# Fitting a helical minibinder to an MPN domain

The binder covers a patch formed by two target helices, where exposed leucine, valine and methionine side chains lie beside serines and a rim of charged residues. The target is an MPN domain-containing protein from Allomuricauda, and the binder has 68 residues in three helices. Every structure and outcome here is a computed prediction, with nothing measured.

Target sequence: MNVDESKHREKHISGTADIAQIMLNILWRQNRLHRKKEYFWTIGLNIGNDIEYIELVTIGTSNRNILKPVEVLSMPVSKNCKKIILCHNHPSGKLEPSEADLEFTEKMKLAAALMEIEVLDHIIITEMNYETI

Starting binder: QSLAQLFKLLNPDEYEKFKELRRKFAEYMAKFAGFRDSGRPDSEDFRDYREFDEAFEMLLEFAIRAAQ

Predicted structure:
């Protein structure tokens, strides 16, 4: 699965809606069969709130407890990003976070804090809309 | 949930051990990202990565309980 990081590098982010729109566009570039899969991304931001990277971390898992902190945090640690945003899609079209989504978000916020990284938001997207956790 | 809240629960010896572990985890995570980008996740440098990952999960579980 390929995300063209160069298209989004240095894009300034004024709020959650800016990220959500970018991620909706990325999701829509997938073919319809691929949009039925669950993707998980992280978005790294610099001090000025410009995008440093967008990483596709995993495909096809709905169980957030399987996704380990090293898998989520390795990129922001290696790039010295102190702020990240989490994002995944719900192929069902439902925006409501699951209990697993809530537990995962809290876990990752604490794991990131241990590495001096702030999780600014966790965005759920569908084909049509988004919501934050 | 801030790092400051976690540090309130650690005595000075635990705090120094935490800083050492965090430094090692940062080095490990940077190596993991580099190998993932290069397509070499099975290098000898990662033979004990499971042990580091387990230690980090244990520290994280401690932080989760402490934050409640």
């Amino acid at each position: 699965m390929n995300v063209d990081e160069s298209k989004h590098r240095e894009k300034h982010i004024s709020g959650t809606a800016d990220i959500a729109q970018i991620m909706l566009n990325i999701l829509w570039r997938q073919n319809r069969l691929h949009r039925k899969k669950e993707y998980f991304w992280t978005i790294g931001l610099n001090i000025g709130n410009d995008i440093e990277y967008i990483e596709l971390v995993t495909i096809g898992t709905s169980n957030r407890n399987i996704l380990k902190p090293v898998e989520v945090l390795s990129m922001p640690v290696s790039k010295n990003c102190k702020k990240i945003i989490l994002c995944h899609n719900h192929p069902s079209g439902k925006l409501e976070p699951s209990e697993a989504d809530l537990e995962f978000t809290e876990k990752m916020k604490l794991a990131a804090a241990l590495m001096e990284i702030e999780v600014l938001d966790h965005i759920i997207i569908t084909e049509m809309n988004y919501e934050t956790i | 949930q801030s790092l400051a809240q976690l540090f309130k629960l650690l005595n000075p010896d635990e705090y120094e051990k935490f800083k050492e572990l965090r430094r090692k985890f940062a080095e490990y995570m940077a190596k993991f990202a580099g190998f993932r980008d290069s397509g070499r996740p099975d290098s000898e440098d990662f033979r004990d990565y499971r042990e580091f990952d387990e230690a980090f999960e244990m520290l994280l579980e401690f932080a989760i309980r402490a934050a409640q």

Each trial edits the running best, initially the starting binder. Edits carry forward only when the trial improves on it.

## 1. D53M+F56M

On binder helix 3, D53 rests against target K68, while F56 covers target P69, A111, L114 and M115. With D53M+F56M, predicted binding weakens. No reliable bound arrangement emerges, so the lost charge, the lost ring or both could be responsible.

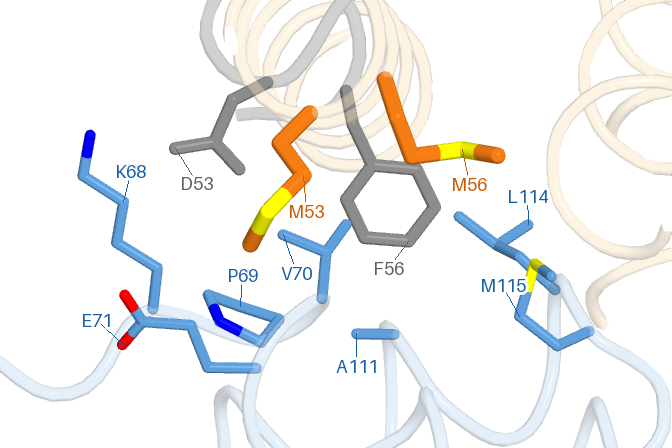
D53M+F56M near target K68, P69 and M115, with old side chains gray, new ones orange and target residues blue. These views use one predicted model apiece and draw its polar contacts as dashes; only those that persist from model to model count as bonds in the text.

## 2. Y28M+A30V+F32A

On binder helix 2, Y28 has no consistent partner, A30 grazes target S78, and F32 lies against target V70 and S74. The model suggests that these edits leave affinity about where it was. M28 reaches target V70 and V30 meets target S78, perhaps offsetting the packing that A32 gives up.

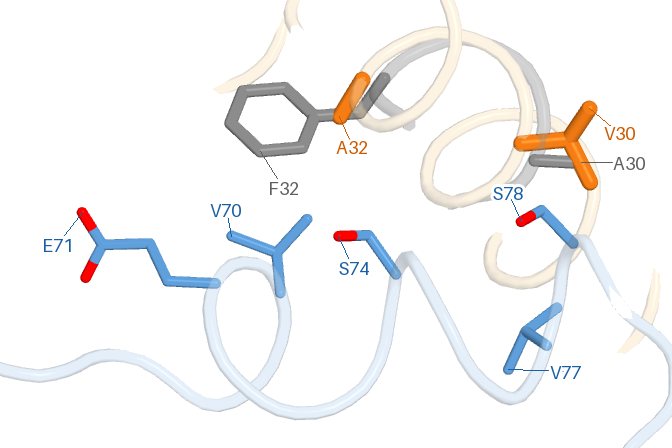
A30V+F32A beside target V70, S74 and S78.

## 3. Q1K+E57R+A63S

Binder E57 touches target P69 and forms a salt bridge with target K107, while Q1 and A63 make no lasting contact. These edits are expected to lower affinity. The variant cannot be placed reliably, though repulsion between the new arginine and target K107 is a plausible cause.

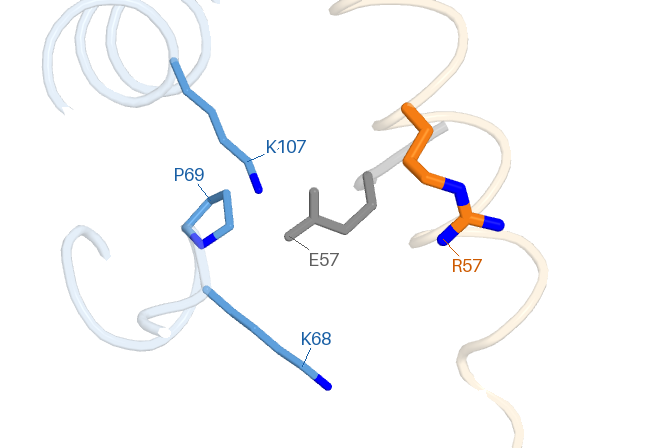
E57R near target K68, P69 and K107.

## 4. Q1M+A26I+A30I

Binder Q1 has no stable contact, A26 brushes target V77 and M115, and A30 just reaches target S78. With these edits, modelled binding improves, and all three enter the running best. I26 settles against target M115 and I30 against S78, while binder M1 skims target A113. The isoleucines may fill space that alanine leaves empty.

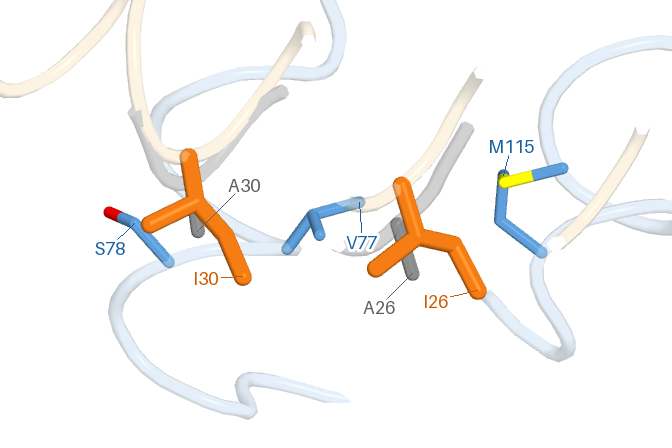
A26I+A30I facing target V77, S78 and M115.

## 5. I26P+I30M+L60F

Binder I26 and I30 contact target M115 and S78, respectively, and L60 sits on target K107, L110 and A111. Computed affinity ends up lower than before. P26 loses target M115, M30 keeps S78, and F60 trades A111 for target E103 and E106. Proline lacks the backbone hydrogen-bond donor a helix needs and may distort helix 2, although the shifted packing could also matter.

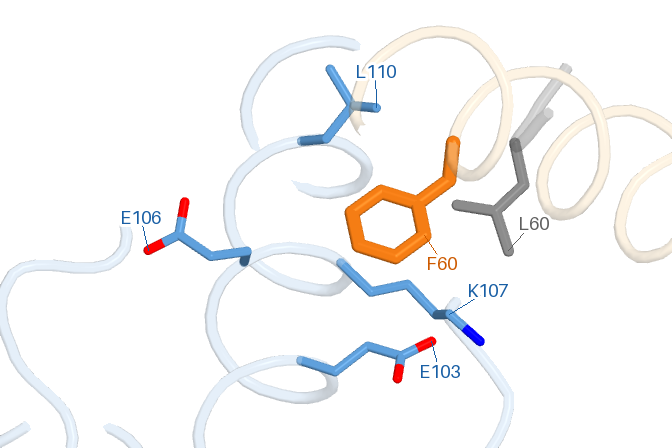
L60F near target E103, E106, K107 and L110, with the old binder laid onto the new pose.

## 6. R22F+L59F

Binder R22 forms a salt bridge with target E116, a hydrogen bond to the L114 backbone and a contact with M115. Binder L59 only grazes target L114. R22F+L59F is expected to reduce affinity sharply. The bound geometry is uncertain, but phenylalanine can supply neither of arginine's polar bonds, which probably contributes.

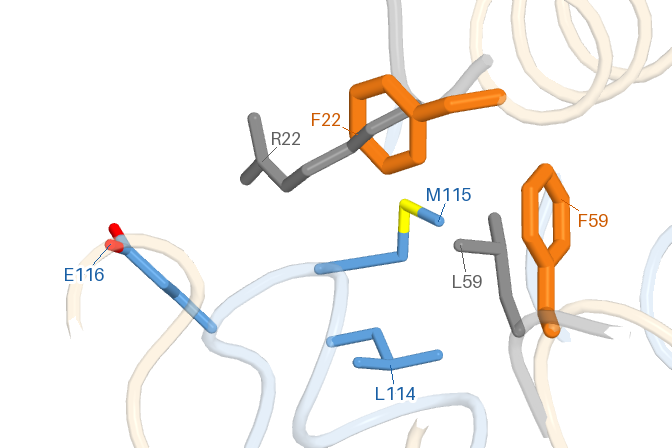
R22F+L59F around target L114, M115 and E116.

## 7. Y28I+M29Y

In the running best, Y28 leans on target V70, and M29 nestles among target V70, L73, S74, V77 and M115. With Y28I+M29Y, predicted binding weakens greatly, and no dependable complex appears. A rigid, polar-tipped tyrosine may fit poorly where flexible methionine follows the surface.

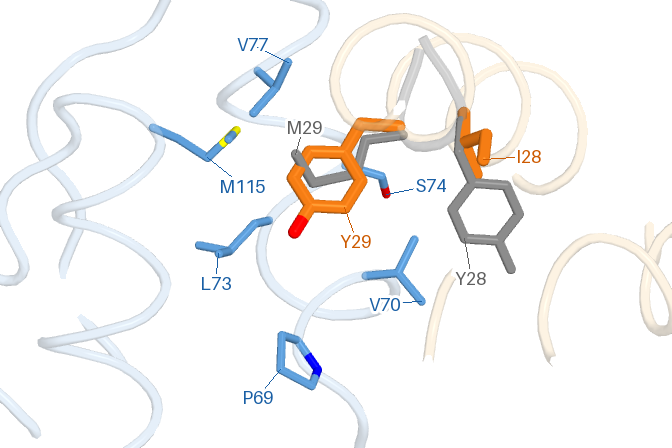
Y28I+M29Y among target V70, L73, S74, V77 and M115.

## 8. F18V+R36N+D37H

Binder F18 touches target L114. R36 pairs with target E55 and hydrogen-bonds to the V57 and E71 backbones, while binder D37 hydrogen-bonds to target N2. The model suggests that the edits leave affinity roughly unchanged. Of those contacts, only a faint one between N36 and target E55 survives, but binder L59 now presses on target L114. The polar bonds may be worth little because water competes for them.

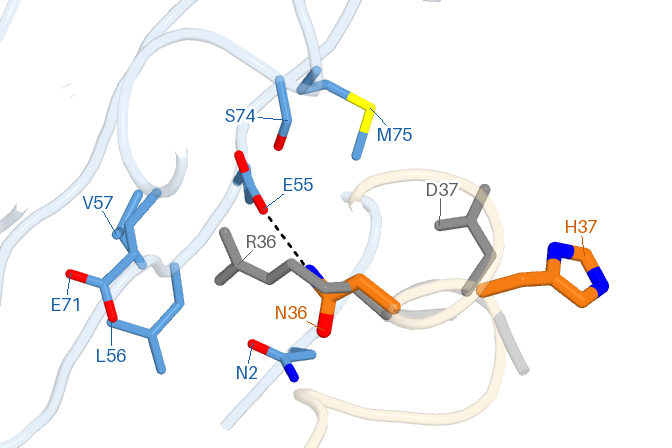
R36N+D37H near target N2, E55, V57 and E71.

## 9. Y28L+E57D

Binder Y28 contacts target V70, and E57 bridges to target K107. Y28L+E57D is expected to leave affinity essentially intact. Neither new residue holds a contact, but binder Y49 picks up target V70 and binder D53 picks up target K68, possibly compensating.

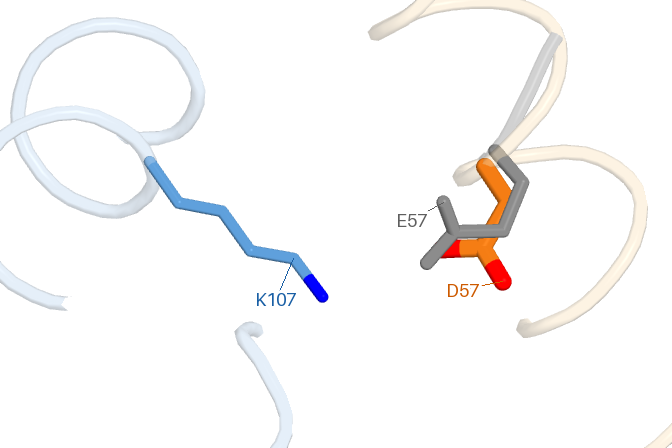
E57D beside target K107.

## 10. L3I+A33H+R36Q

On binder helix 1, L3 touches target L114 and E116. On helix 2, A33 meets target S74, and R36 bonds to target E55, V57 and E71. With these edits, modelled binding weakens. I3 keeps the same partners, H33 spreads across target S74, M75 and S78, and Q36 hydrogen-bonds to S74 instead. Histidine may be awkward to bury, but the contacts give no clear explanation.

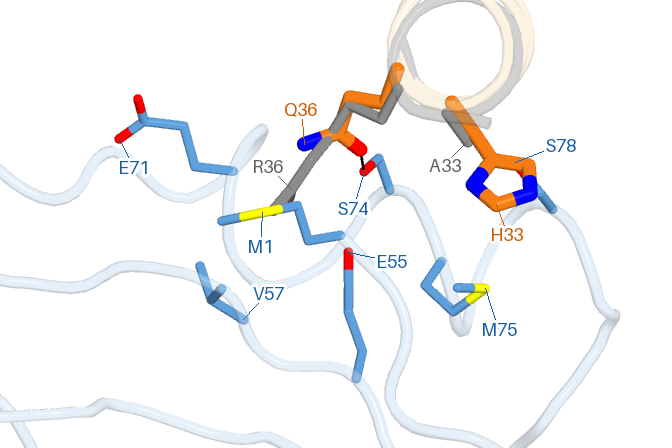
A33H+R36Q near target E55, S74, M75 and S78.

## 11. F32R+R36I

Binder F32 lies across target V70, E71 and S74, and R36 holds its salt bridge to target E55 and its backbone bonds. The model puts affinity higher than before, so both edits carry forward. R32 rests on target E71 and S74 and hydrogen-bonds to the serine, while I36 only brushes target E55 and M75. Arginine's long stem and polar tip may suit this partly polar spot.

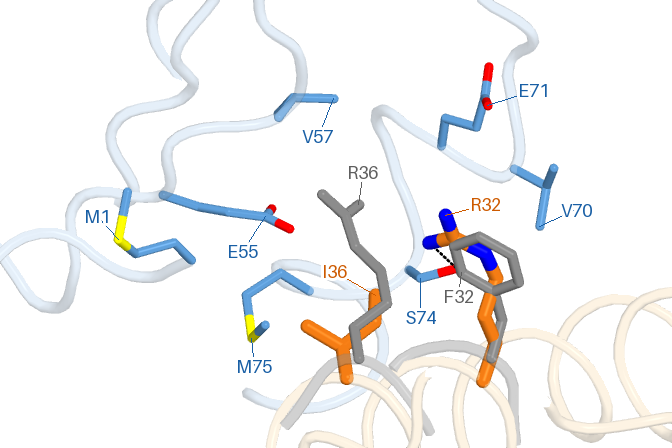
F32R+R36I near target E55, E71, S74 and M75.

## 12. A33V+F56M+I64R

Binder A33 touches target S74, F56 covers target P69, A111, L114 and M115, and I64 meets target L110. These edits are expected to raise affinity, and they join the running best. V33 extends to target M75 and S78, M56 retains P69 and A111, and R64 scarcely reaches L110. Valine's added packing may outweigh the losses. F56M is tolerated here, which casts suspicion on D53M in trial 1.

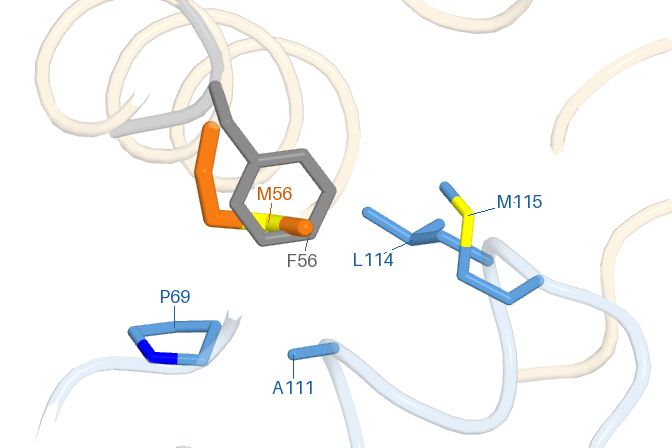
F56M beside target P69, A111, L114 and M115.

## 13. Y49L+D53F

On binder helix 3, Y49 rests on target V70 and D53 on target K68. With Y49L+D53F, predicted binding falls steeply, and the binder's placement becomes unreliable. Both trials that make position 53 hydrophobic fare badly, suggesting that an acid suits the nearby lysine, though neither tests this alone.

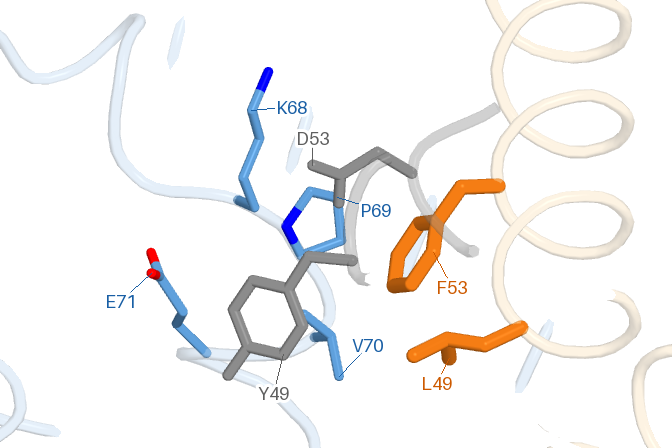
Y49L+D53F near target K68, P69, V70 and E71.

## 14. I26V+R32K+E57W

Binder I26 contacts target M115, R32 hydrogen-bonds to target S74, and E57 pairs with target K107. The model suggests that these edits leave affinity far lower. V26 and K32 make only glancing contacts, and W57 finds no steady partner. Giving up packing, a hydrogen bond and a negative charge together probably explains the drop.

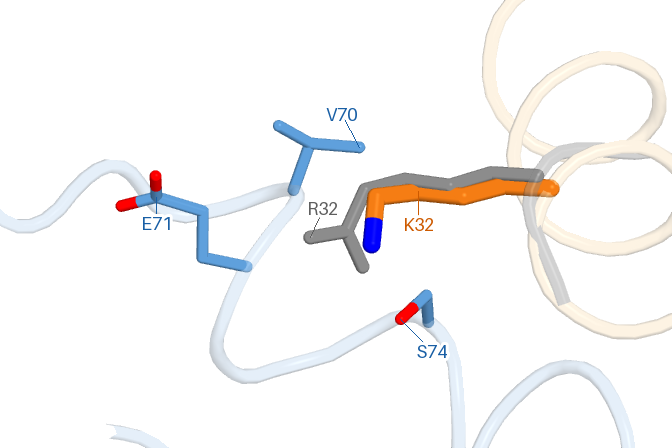
R32K beside target V70, E71 and S74.

## 15. F18R+V33T

Binder F18 lies on target L114, and V33 on target S74, M75 and S78. F18R+V33T is expected to lower affinity substantially. There is no trustworthy complex to inspect. Trial 8 tolerates losing the F18 contact, so the cost may come from adding a charge at 18 or burying a hydroxyl at 33.

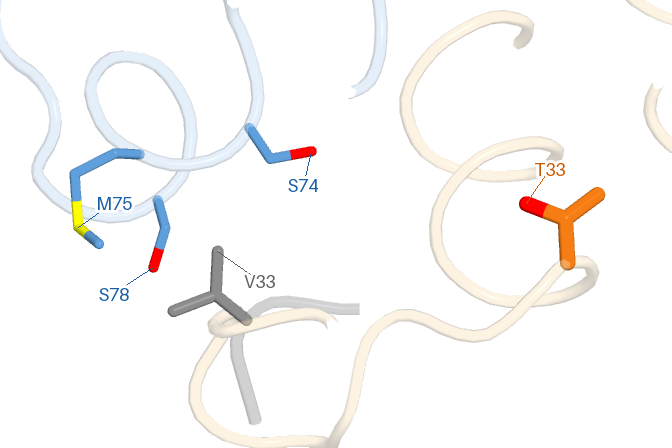
V33T near target S74, M75 and S78, with the variant laid onto the earlier design's pose.

## 16. F52A+E57D

Binder F52 has no consistent target contact, and E57 bridges to target K107. With F52A+E57D, predicted binding improves greatly, and both edits are kept. A52 merely grazes target V70, as D57 does target K107. Elsewhere, binder F25 gains target P69 and L73, I26 gains target V77, and M29 loses target M115. Removing a bulky ring may let helix 2 settle more snugly. The neutral result with E57D in trial 9 fits that reading, but neither edit is isolated.

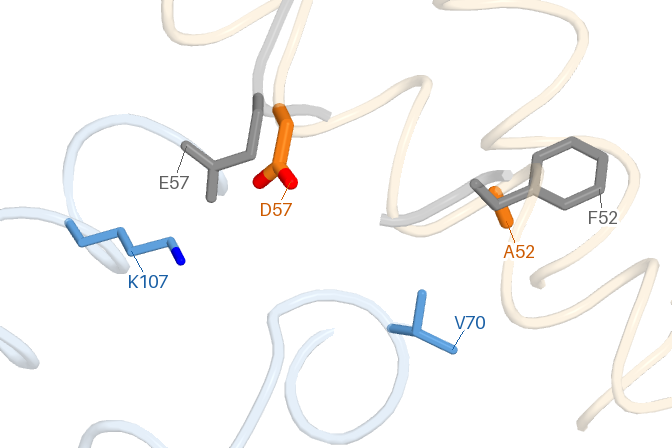
F52A+E57D near target V70 and K107.

## The final design

The overall best comes from trial 16 and is predicted to bind far better than the start, with a confidently modelled interface. It carries Q1M+A26I+A30I+F32R+A33V+R36I+F52A+F56M+E57D+I64R.

Final binder: MSLAQLFKLLNPDEYEKFKELRRKFIEYMIKRVGFIDSGRPDSEDFRDYREADEAMDMLLEFARRAAQ

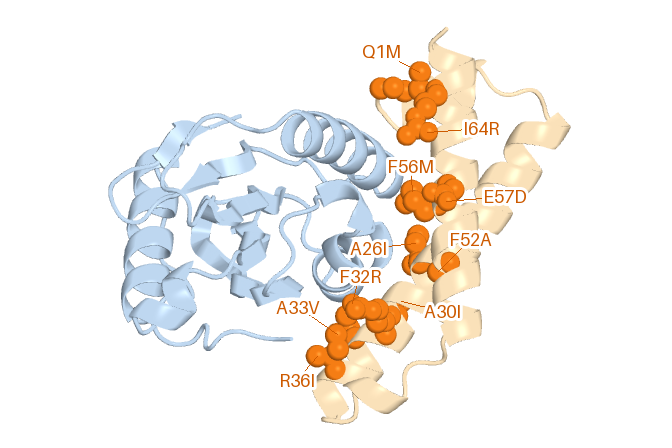
The final complex, with the target pale blue, the binder pale orange and side chains that differ from the start as orange spheres.

## What this target wants

The predictions favor a hydrophobic face on binder helix 2. F25 and flexible M29 cover the area around target V70, while branched I26, I30 and V33 reach target M115, V77, S78 and M75. Binder L3 and F18 cover target L114, and M56 and L60 gather around target A111.

Around this core, they favor binder R22 against target E116, R32 beside target E71 and S74, Y49 by target V70 and E71, and acids at 53 and 57 near target K68 and K107. A small residue suits binder position 52, and the salt bridges from 36 and 57 appear dispensable.

Because the edits come in groups, individual blame is tentative. The predictions argue against proline at binder position 26, aromatics at 22 or 29, polar residues at 33, hydrophobic residues at 53, and positive or bulky side chains at 57.